Minibinder against an arsenate reductase: what each interface mutation did

The target is an arsenate reductase, an enzyme of the low molecular weight tyrosine phosphatase family that helps cells dispose of arsenic. The chain modelled may be one domain of it.

Target sequence: MTTNVLILCTHNSARSVLSEGMLNHLARQFGRDVRAYSAGSSPSGRINPFAIEVLANAGVEVGDFRSKSWDEFVNPDAPQMRVVITVCDSAAEEECPYWPGSPVKVHWGYPDPSNAEGGDEKKRQAFELTRQAIAYRMLQLLLLPIEDMSNAELQGTLQRLAGN

The binder is a 91-residue helical minibinder.

Starting binder sequence: SLKKRAEKLIKRLKKAKKELKKLENKAKDKELKEEIDYSYEYVFPNVERFLFFVLAELPKNEEEWEELLKFVEKVIEEQEKKIEKYKKEMQ

The predicted pose of the binder on its target:
Amino acid sequence: MTTNVLILCTHNSARSVLSEGMLNHLARQFGRDVRAYSAGSSPSGRINPFAIEVLANAGVEVGDFRSKSWDEFVNPDAPQMRVVITVCDSAAEEECPYWPGSPVKVHWGYPDPSNAEGGDEKKRQAFELTRQAIAYRMLQLLLLPIEDMSNAELQGTLQRLAGN
Amino acid sequence: SLKKRAEKLIKRLKKAKKELKKLENKAKDKELKEEIDYSYEYVFPNVERFLFFVLAELPKNEEEWEELLKFVEKVIEEQEKKIEKYKKEMQ
């Protein structure tokens, strides 16, 4: 059974897009039956072009990203999530809806790379460093025997991975 | 062995981490210092935990191990190159 992972950030424009892209790419690369989705509480309607750039440079397919509301995932016909990950502090503080299937919830926050100063090259580097931090945490998730773990075991493990 | 290769990668990463901390302490430019600090706080701990996790969890097969280690090795190489770039920017 596919393990569905929902990744949330307020605007669904940068960190959650990097997370969705990296997790899906790595899952394919390493033959894991994991599918990532991303959404926001107040989606901007656009994808940050630096997120697209660093994902493309890493070999990730970038054609299908869409900034979208988390409301799409509370629908009973939506994929049921095993895990919900917040990647920005504002999303972690928001009252989220009840997710069908009662997924494990964890916060894996990252500084907002859109805030990098010093011009486009510095911003590009901030996005690339964020992509790397996300990628290595996502690899740890992909190595877990999720189908064999209870929700309590998974919660505890994912919480330990939340450290820096 | 792949396990020994992972251990060597962990040693390389720890060395790079120490060099980054020294550069962070020396850096005068706020934006450069923030970039170095991000690598130190967010990138390196996740790479280290991943390598330790791999050593503890033993992947399903040798080919998967190989791909995982190649991926990490590329990232360590990019961090080492970035450290050299930071050194030049600080001169």

The site is mostly a helical surface on the target, running from Lys122 to Leu143, with Phe30 on another helix and Pro111, Gly163 and Asn164 in loops at its edges. It mixes greasy patches (Leu129, Leu139, Leu143), an aromatic ring (Tyr136) and many polar or positive groups (Lys122, Gln125, Thr130, Gln132, Arg137, Gln140). The binder covers it with helices 2 and 3. In the starting model, binder Glu35 forms a salt bridge with Lys122, Tyr38 hydrogen-bonds to Thr130, Asn46 hydrogen-bonds to Arg137, and Phe50 sits against Leu139, Gln140 and Leu143. Structures and binding outcomes alike are computer predictions; nothing here has been measured. Each variant below is compared with the baseline, meaning the best design up to that point.

1. The first variant carried Y86W, on binder helix 3. Predicted binding was far weaker, so Tyr86 stayed. In the baseline this tyrosine had no steady contact with the target, and the tryptophan variant gave no pose the modelling could trust. The contacts therefore don't explain the loss. The larger indole may disturb the binder itself, but that is only a guess.

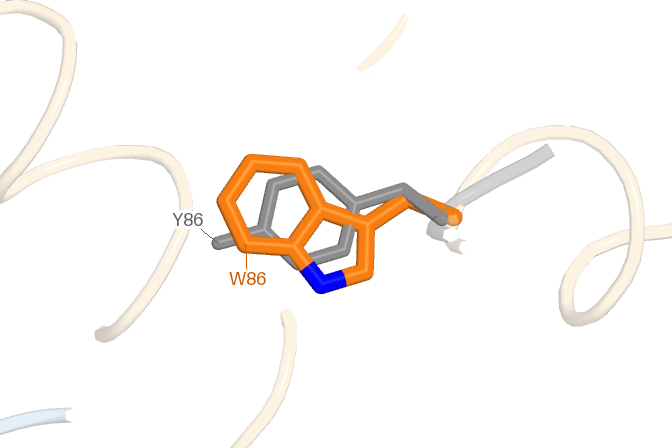
Close-up of Y86W laid onto the earlier design's pose, old side chain gray and new one orange, with no target residue (blue in these views) near enough to be drawn. Dashes in these pictures mark polar contacts in a single prediction; a bond that most other predictions lack is treated as absent in the text.

2. Next came E41D, on helix 2, which shortens an acidic side chain without changing its charge. Computed binding went up, and Asp41 joined the baseline. Both the old and new residues only grazed target Asn164. Elsewhere, binder Arg49 gained a hydrogen bond to Gln140, Glu31 moved away from the like-charged Glu117, and Gln79 lost its hydrogen bond to Gln132. These shifts are mixed, and none clearly accounts for the gain.

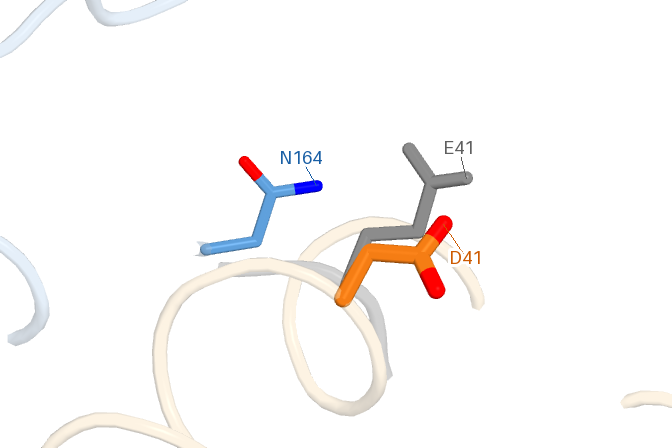
Close-up of E41D beside target Asn164.

3. Q79L replaced a polar side chain on helix 3 with a greasy one of similar size. Predicted affinity decreased sharply, and the baseline kept Gln79. That glutamine had made only light contact with target Gln132 and Tyr136, while the leucine variant had no reliable pose. Leucine cannot hydrogen-bond through its side chain, which probably suits these polar neighbors poorly.

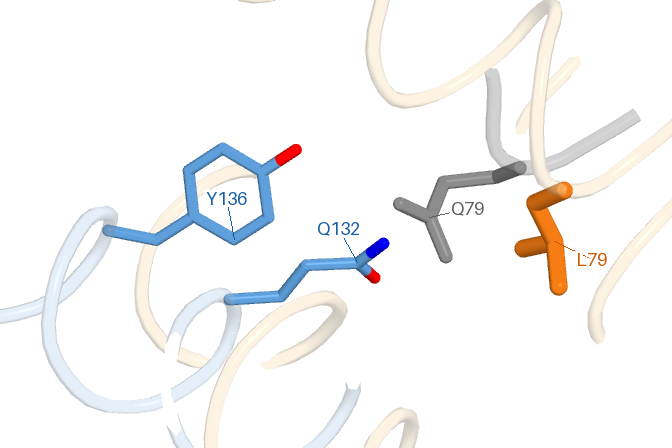
Close-up of Q79L laid onto the earlier design's pose, near target Gln132 and Tyr136.

4. Y38F, in helix 2, removed a single hydroxyl group. Predicted binding was much weaker, and the mutation was dropped. Tyr38 had rested on Pro111, Leu129 and Thr130 and hydrogen-bonded to Thr130. Phenylalanine keeps the ring but not the hydroxyl, so the lost hydrogen bond is the likeliest reason, although no dependable pose was available to confirm it.

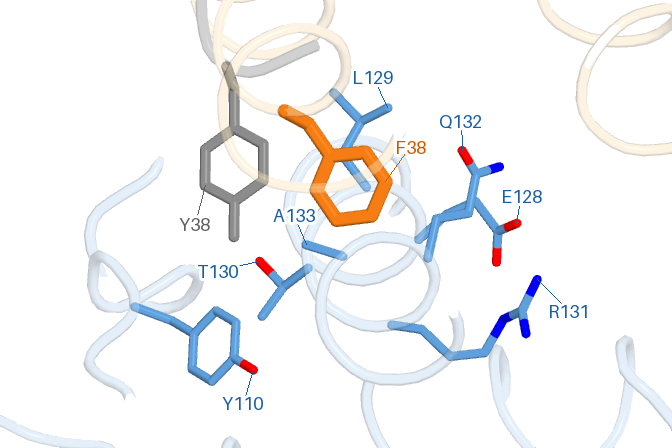
Close-up of Y38F laid onto the earlier design's pose, with target Tyr110, Glu128, Leu129, Thr130, Arg131, Gln132 and Ala133.

5. Four mutations were then made together: E35M + N46H + V47F on helix 2 and Y86L on helix 3. Computed binding went down by a wide margin, and none was kept. In the baseline, Glu35 paired with Lys122, Asn46 hydrogen-bonded to Arg137 and Gln140, Val47 lay against Tyr136, and Tyr86 brushed Gln125 and Leu129. The variant had no well-defined pose. Methionine cannot replace a salt bridge, which may have contributed, but the blame cannot be divided among the four.

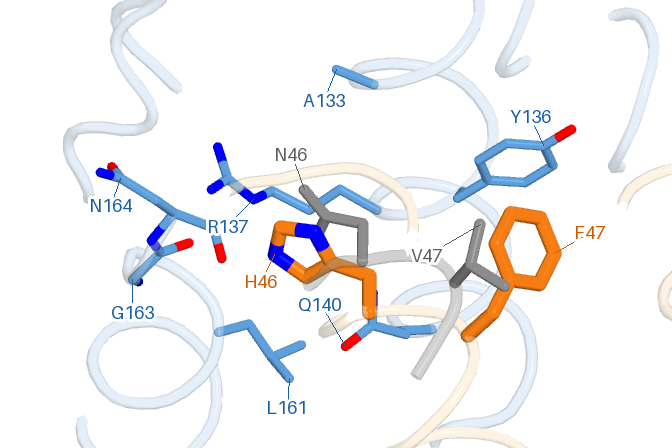
Close-up of N46H and V47F laid onto the earlier design's pose, with target Ala133, Tyr136, Arg137, Gln140, Leu161, Gly163 and Asn164.

6. V47L enlarged a greasy side chain on helix 2. Predicted affinity increased, and Leu47 entered the baseline. Valine and leucine both sat against target Tyr136, and the larger leucine probably offers that ring more nonpolar surface. Other contacts changed too: binder Glu64 formed a salt bridge with Arg32 and Gln79 a hydrogen bond to Gln132, while Glu78 lost one to Tyr136.

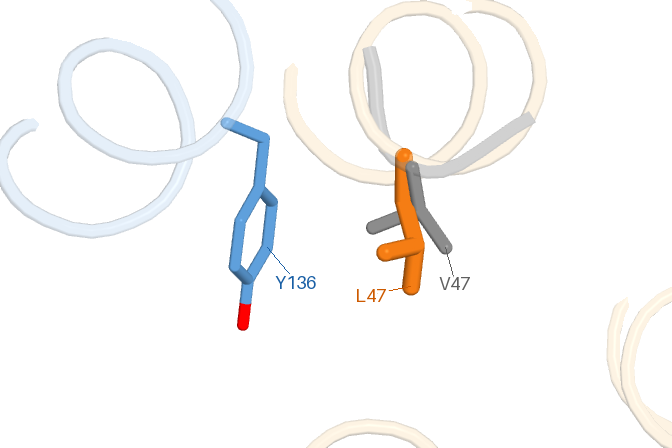
Close-up of V47L against target Tyr136.

7. Another combined variant carried F53L on helix 2, N61G in a loop, and E67K + V75Q on helix 3. Predicted binding was stronger, and all four mutations were carried forward. Leu53 now rested on Gln140, where Phe53 had touched Leu143 and Leu144. Lys67 hydrogen-bonded to the backbone of Gln29 and lay along Phe30, which Glu67 had only grazed. Gln75 kept the contact with Tyr136 and added a hydrogen bond to it. Position 61 had no steady target contact before or after. The new polar contacts may have helped, but this variant does not show which mutation mattered.

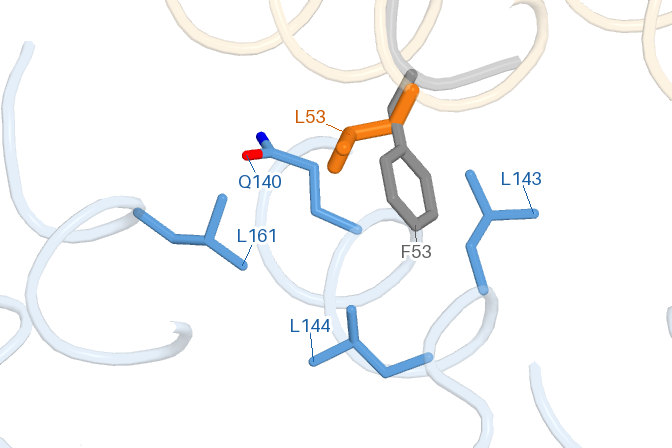
Close-up of F53L, with target Gln140, Leu143, Leu144 and Leu161.

8. R49Q, on helix 2, swapped a long positive side chain for a shorter neutral one. Computed binding fell steeply, so Arg49 remained. Although it sat near the like-charged Arg137, Arg49 had hydrogen-bonded to Gln140 and to the backbone of Leu161, Gly163 and Asn164. Gln49 kept only packing against Gln140 and Leu161, and binder Tyr42 and Pro45 lost their hold on Asn164. Losing that hydrogen-bond network probably cost more than relieving the charge clash gained.

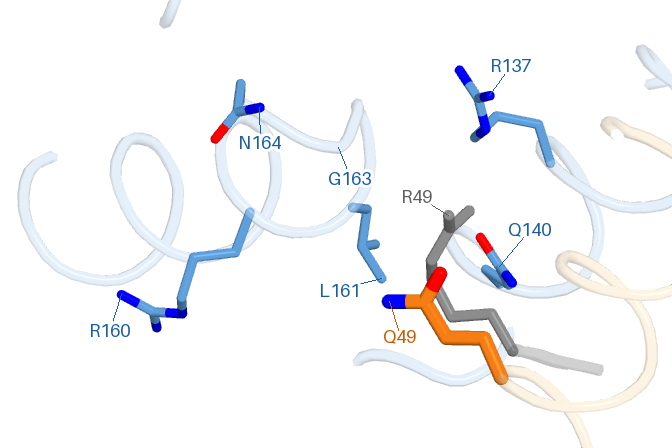
Close-up of R49Q, with target Arg137, Gln140, Arg160, Leu161, Gly163 and Asn164.

9. L47Q on helix 2, E57Q + K60R in a loop, and F71Y on helix 3 were tried together. Predicted binding was weaker, though not drastically, and the baseline did not change. Gln47 stayed on Tyr136 and even hydrogen-bonded to it. Tyr71 left Phe30 for Leu26 and Tyr136 while keeping Leu139. Positions 57 and 60 had at most a light touch on Leu143. Meanwhile Lys67 lost its hydrogen bond to Gln29 and Gln75 its bond to Tyr136, so the new polar contact may simply have come at the expense of others. No single mutation can be held responsible.

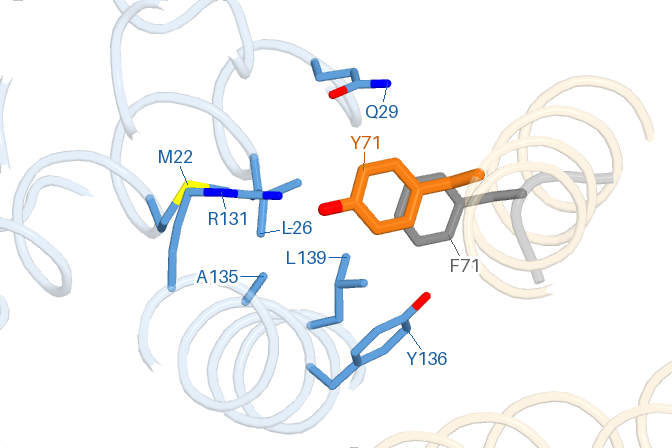
Close-up of F71Y, with target Met22, Leu26, Gln29, Arg131, Ala135, Tyr136 and Leu139.

10. The next variant joined N46Q + F50M + L53D on helix 2 with K67M on helix 3. Predicted affinity dropped heavily, and all four were rejected. They replaced Asn46 with its bonds to Arg137 and Gln140, Phe50 on Leu139 and Leu143, Leu53 on Gln140, and Lys67 with its bond to the Gln29 backbone. No pose could be relied on. A charge at position 53 and the loss of one at 67 are both plausible problems, but they were not tested separately.

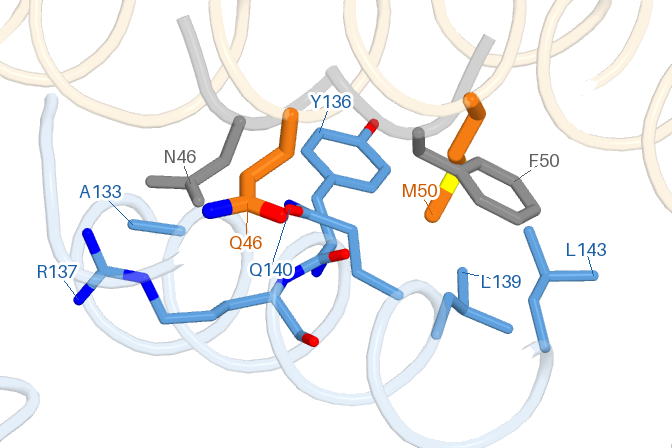
Close-up of N46Q and F50M laid onto the earlier design's pose, with target Ala133, Tyr136, Arg137, Leu139, Gln140 and Leu143.

11. F50L, on helix 2, kept the side chain greasy but removed its aromatic ring. Computed binding was far lower, and Phe50 was retained. Phe50 had packed against Leu139 and Leu143, whereas Leu50 touched Gln132 in a different binding pose. The smaller side chain probably fills the leucine patch too poorly to hold the original arrangement.

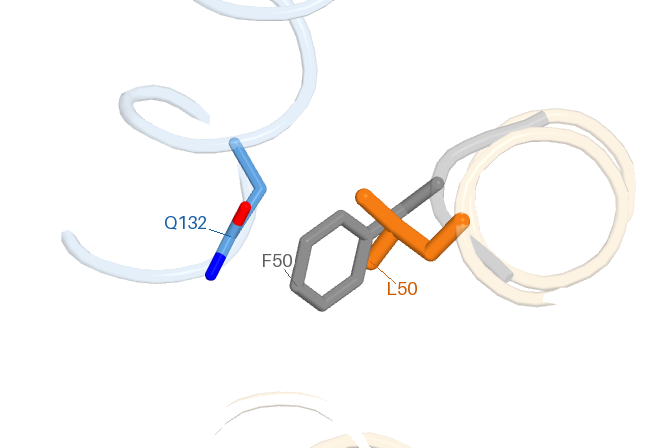
Close-up of F50L, the old binder laid onto the new pose, with target Gln132.

12. E35K + P45F on helix 2 were combined with Q75N + Q79A on helix 3. Predicted binding became much weaker, and the baseline stood. Glu35 had paired with Lys122 and hydrogen-bonded to Gln125, Pro45 had packed on Asn164, and Gln75 and Gln79 had hydrogen-bonded to Tyr136 and Gln132. The variant had no credible pose. Lysine at position 35 would put positive against positive at Lys122, a likely handicap, though the other three changes may matter as much.

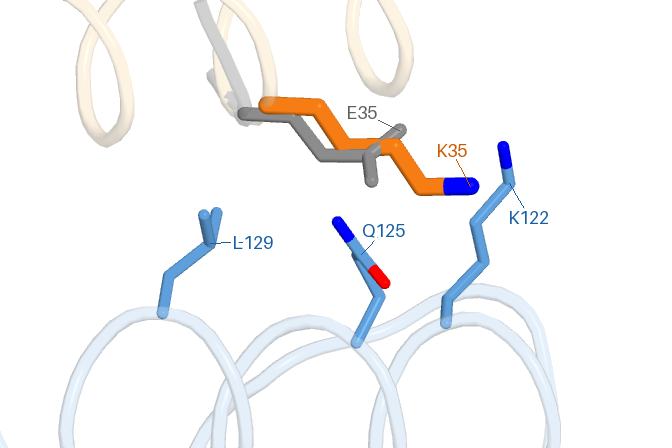
Close-up of E35K laid onto the earlier design's pose, with target Lys122, Gln125 and Leu129.

13. Y38F was tried again, now on the improved baseline. Predicted affinity again decreased greatly, and Tyr38 stayed. This time a pose was available, and it had shifted. Phe38 still packed on Leu129 and Ala133, but the hydrogen bond to Thr130 and the contact with Pro111 were gone. Glu35 also lost its salt bridge with Lys122. New contacts from Phe50 and Phe71 to Tyr136 did not make up for this. As before, the missing hydroxyl is the probable cause.

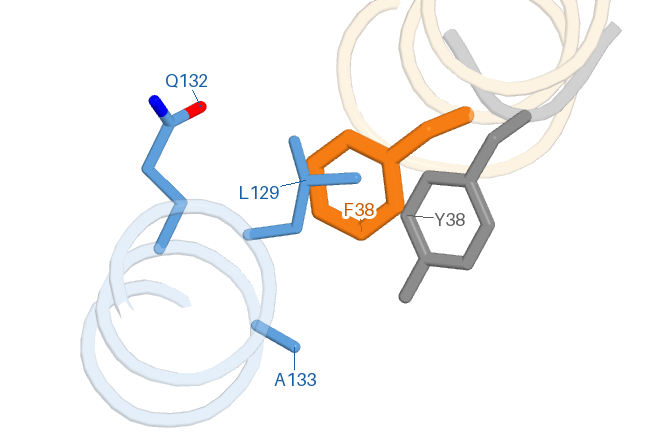
Close-up of Y38F, the old binder laid onto the new pose, with target Leu129, Gln132 and Ala133.

14. R49N + L53A on helix 2, E57R in a loop and Q75T on helix 3 came as a set. Computed binding went down severely, and nothing was adopted. The set removed Arg49 with its several hydrogen bonds, Leu53 from Gln140, and Gln75 from Tyr136, while Glu57 had no steady contact to lose. The pose was too uncertain to interpret. Asparagine is shorter than arginine and uncharged, so it probably cannot do the same job, but the set does not isolate that effect.

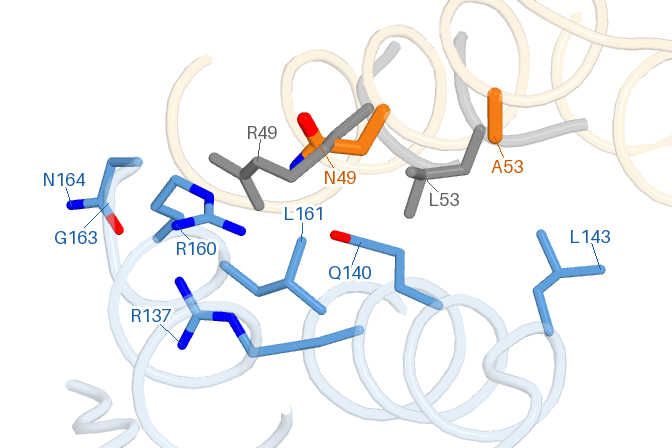
Close-up of R49N and L53A laid onto the earlier design's pose, with target Arg137, Gln140, Leu143, Arg160, Leu161, Gly163 and Asn164.

15. E31Q + L47Y + V54T on helix 2 were joined by K60Y in a loop. Predicted binding was far weaker, and the baseline was unchanged. Tyr60 gained a good deal: a hydrogen bond to the backbone of Gln140 and packing on Gln140, Leu143 and Leu144. Gln31 still lay on Lys122 and Tyr47 on Tyr136. Yet the pose shifted, and Glu35 lost its salt bridge with Lys122, Tyr42 its contact with Asn164, and Val43 its contact with Leu129. New contacts at the edge apparently did not offset those losses, whichever mutation caused them.

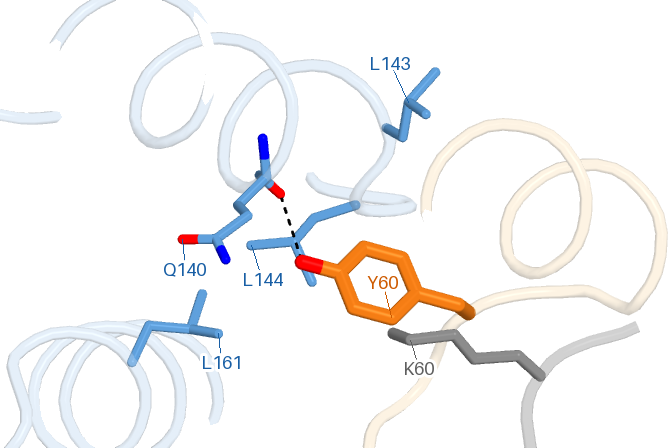
Close-up of K60Y, the old binder laid onto the new pose, with target Gln140, Leu143, Leu144 and Leu161.

16. L47R put a positive charge at position 47 of helix 2. Predicted affinity fell dramatically, and Leu47 was kept. The leucine had packed on Tyr136, and the arginine variant yielded no trustworthy pose. A charged side chain probably pays too much to leave water here, and Arg137 nearby on the target is also positive.

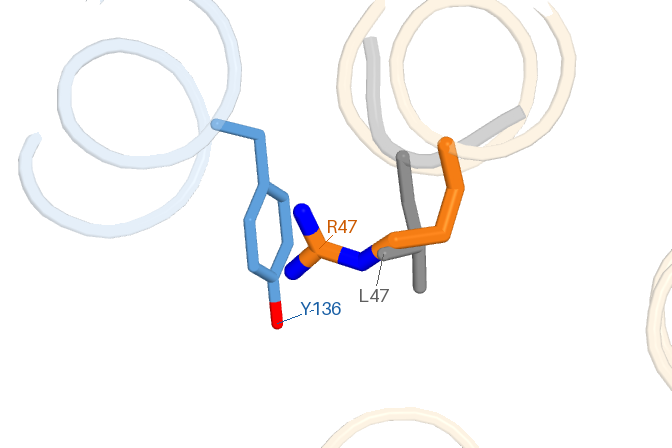
Close-up of L47R laid onto the earlier design's pose, near target Tyr136.

17. N46T, also on helix 2, exchanged an amide side chain for a smaller hydroxyl-bearing one. Predicted binding was much weaker, and Asn46 stayed. It had packed on Tyr136 and Arg137 and hydrogen-bonded to Arg137 and Gln140, with its backbone also bonded to Gln140. The threonine variant had no convincing pose. Losing the amide probably removes hydrogen bonds that threonine is poorly placed to replace.

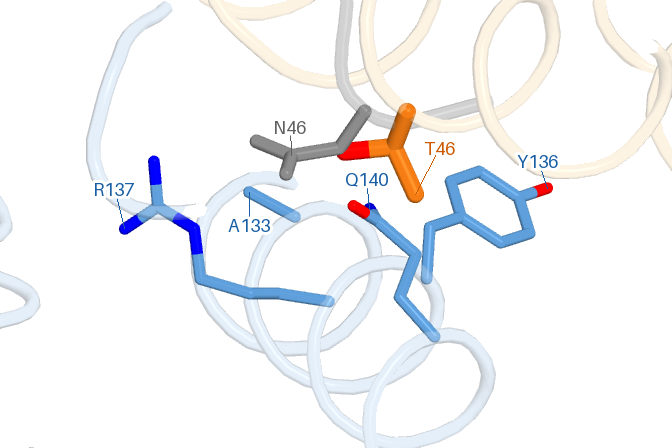
Close-up of N46T laid onto the earlier design's pose, with target Ala133, Tyr136, Arg137 and Gln140.

The best design overall is therefore the baseline set by the seventh variant. It differs from the start by E41D + V47L + F53L + N61G + E67K + V75Q, and its predicted binding is far stronger than the starting design's.

Final binder sequence: SLKKRAEKLIKRLKKAKKELKKLENKAKDKELKEEIDYSYDYVFPNLERFLFLVLAELPKGEEEWEKLLKFVEKQIEEQEKKIEKYKKEMQ

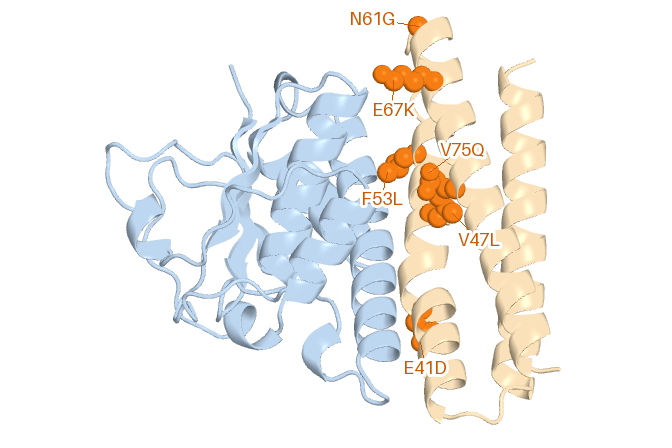
The whole final complex, target pale blue and binder pale orange, with the side chains that differ from the start shown as orange spheres.

What this target wants from a binder, as far as the predictions go, is a helix 2 that combines greasy contacts with well-placed polar ones. The clearest evidence comes from mutations made alone. Position 38 favors tyrosine: it needs the ring for Leu129 and the hydroxyl for Thr130, and phenylalanine failed twice. Position 50 favors phenylalanine against Leu139 and Leu143. Position 49 favors arginine, whose bonds to Gln140 and the 161–164 loop seem to outweigh its closeness to Arg137. Position 46 favors asparagine beside Arg137 and Gln140. Position 47 favors a mid-sized greasy side chain on Tyr136: leucine beat valine, arginine did badly, and glutamine, tyrosine and phenylalanine appeared only in combinations that lost.

On helix 3, the predictions favor glutamine over leucine at position 79, near Gln132, and tyrosine over tryptophan at position 86, for reasons the contacts don't show. Support is looser where mutations came together. An acid at position 35 makes sense opposite Lys122, and Leu53, Lys67 and Gln75 arrived in a winning set, but none of these was tested alone. The gain from Asp41 is real in the predictions yet unexplained. The things to avoid are removing hydrogen-bonding groups from positions 38, 46 and 49, placing a positive charge at position 47, shrinking Phe50, and counting on extra contacts at the edge to rescue a disturbed core.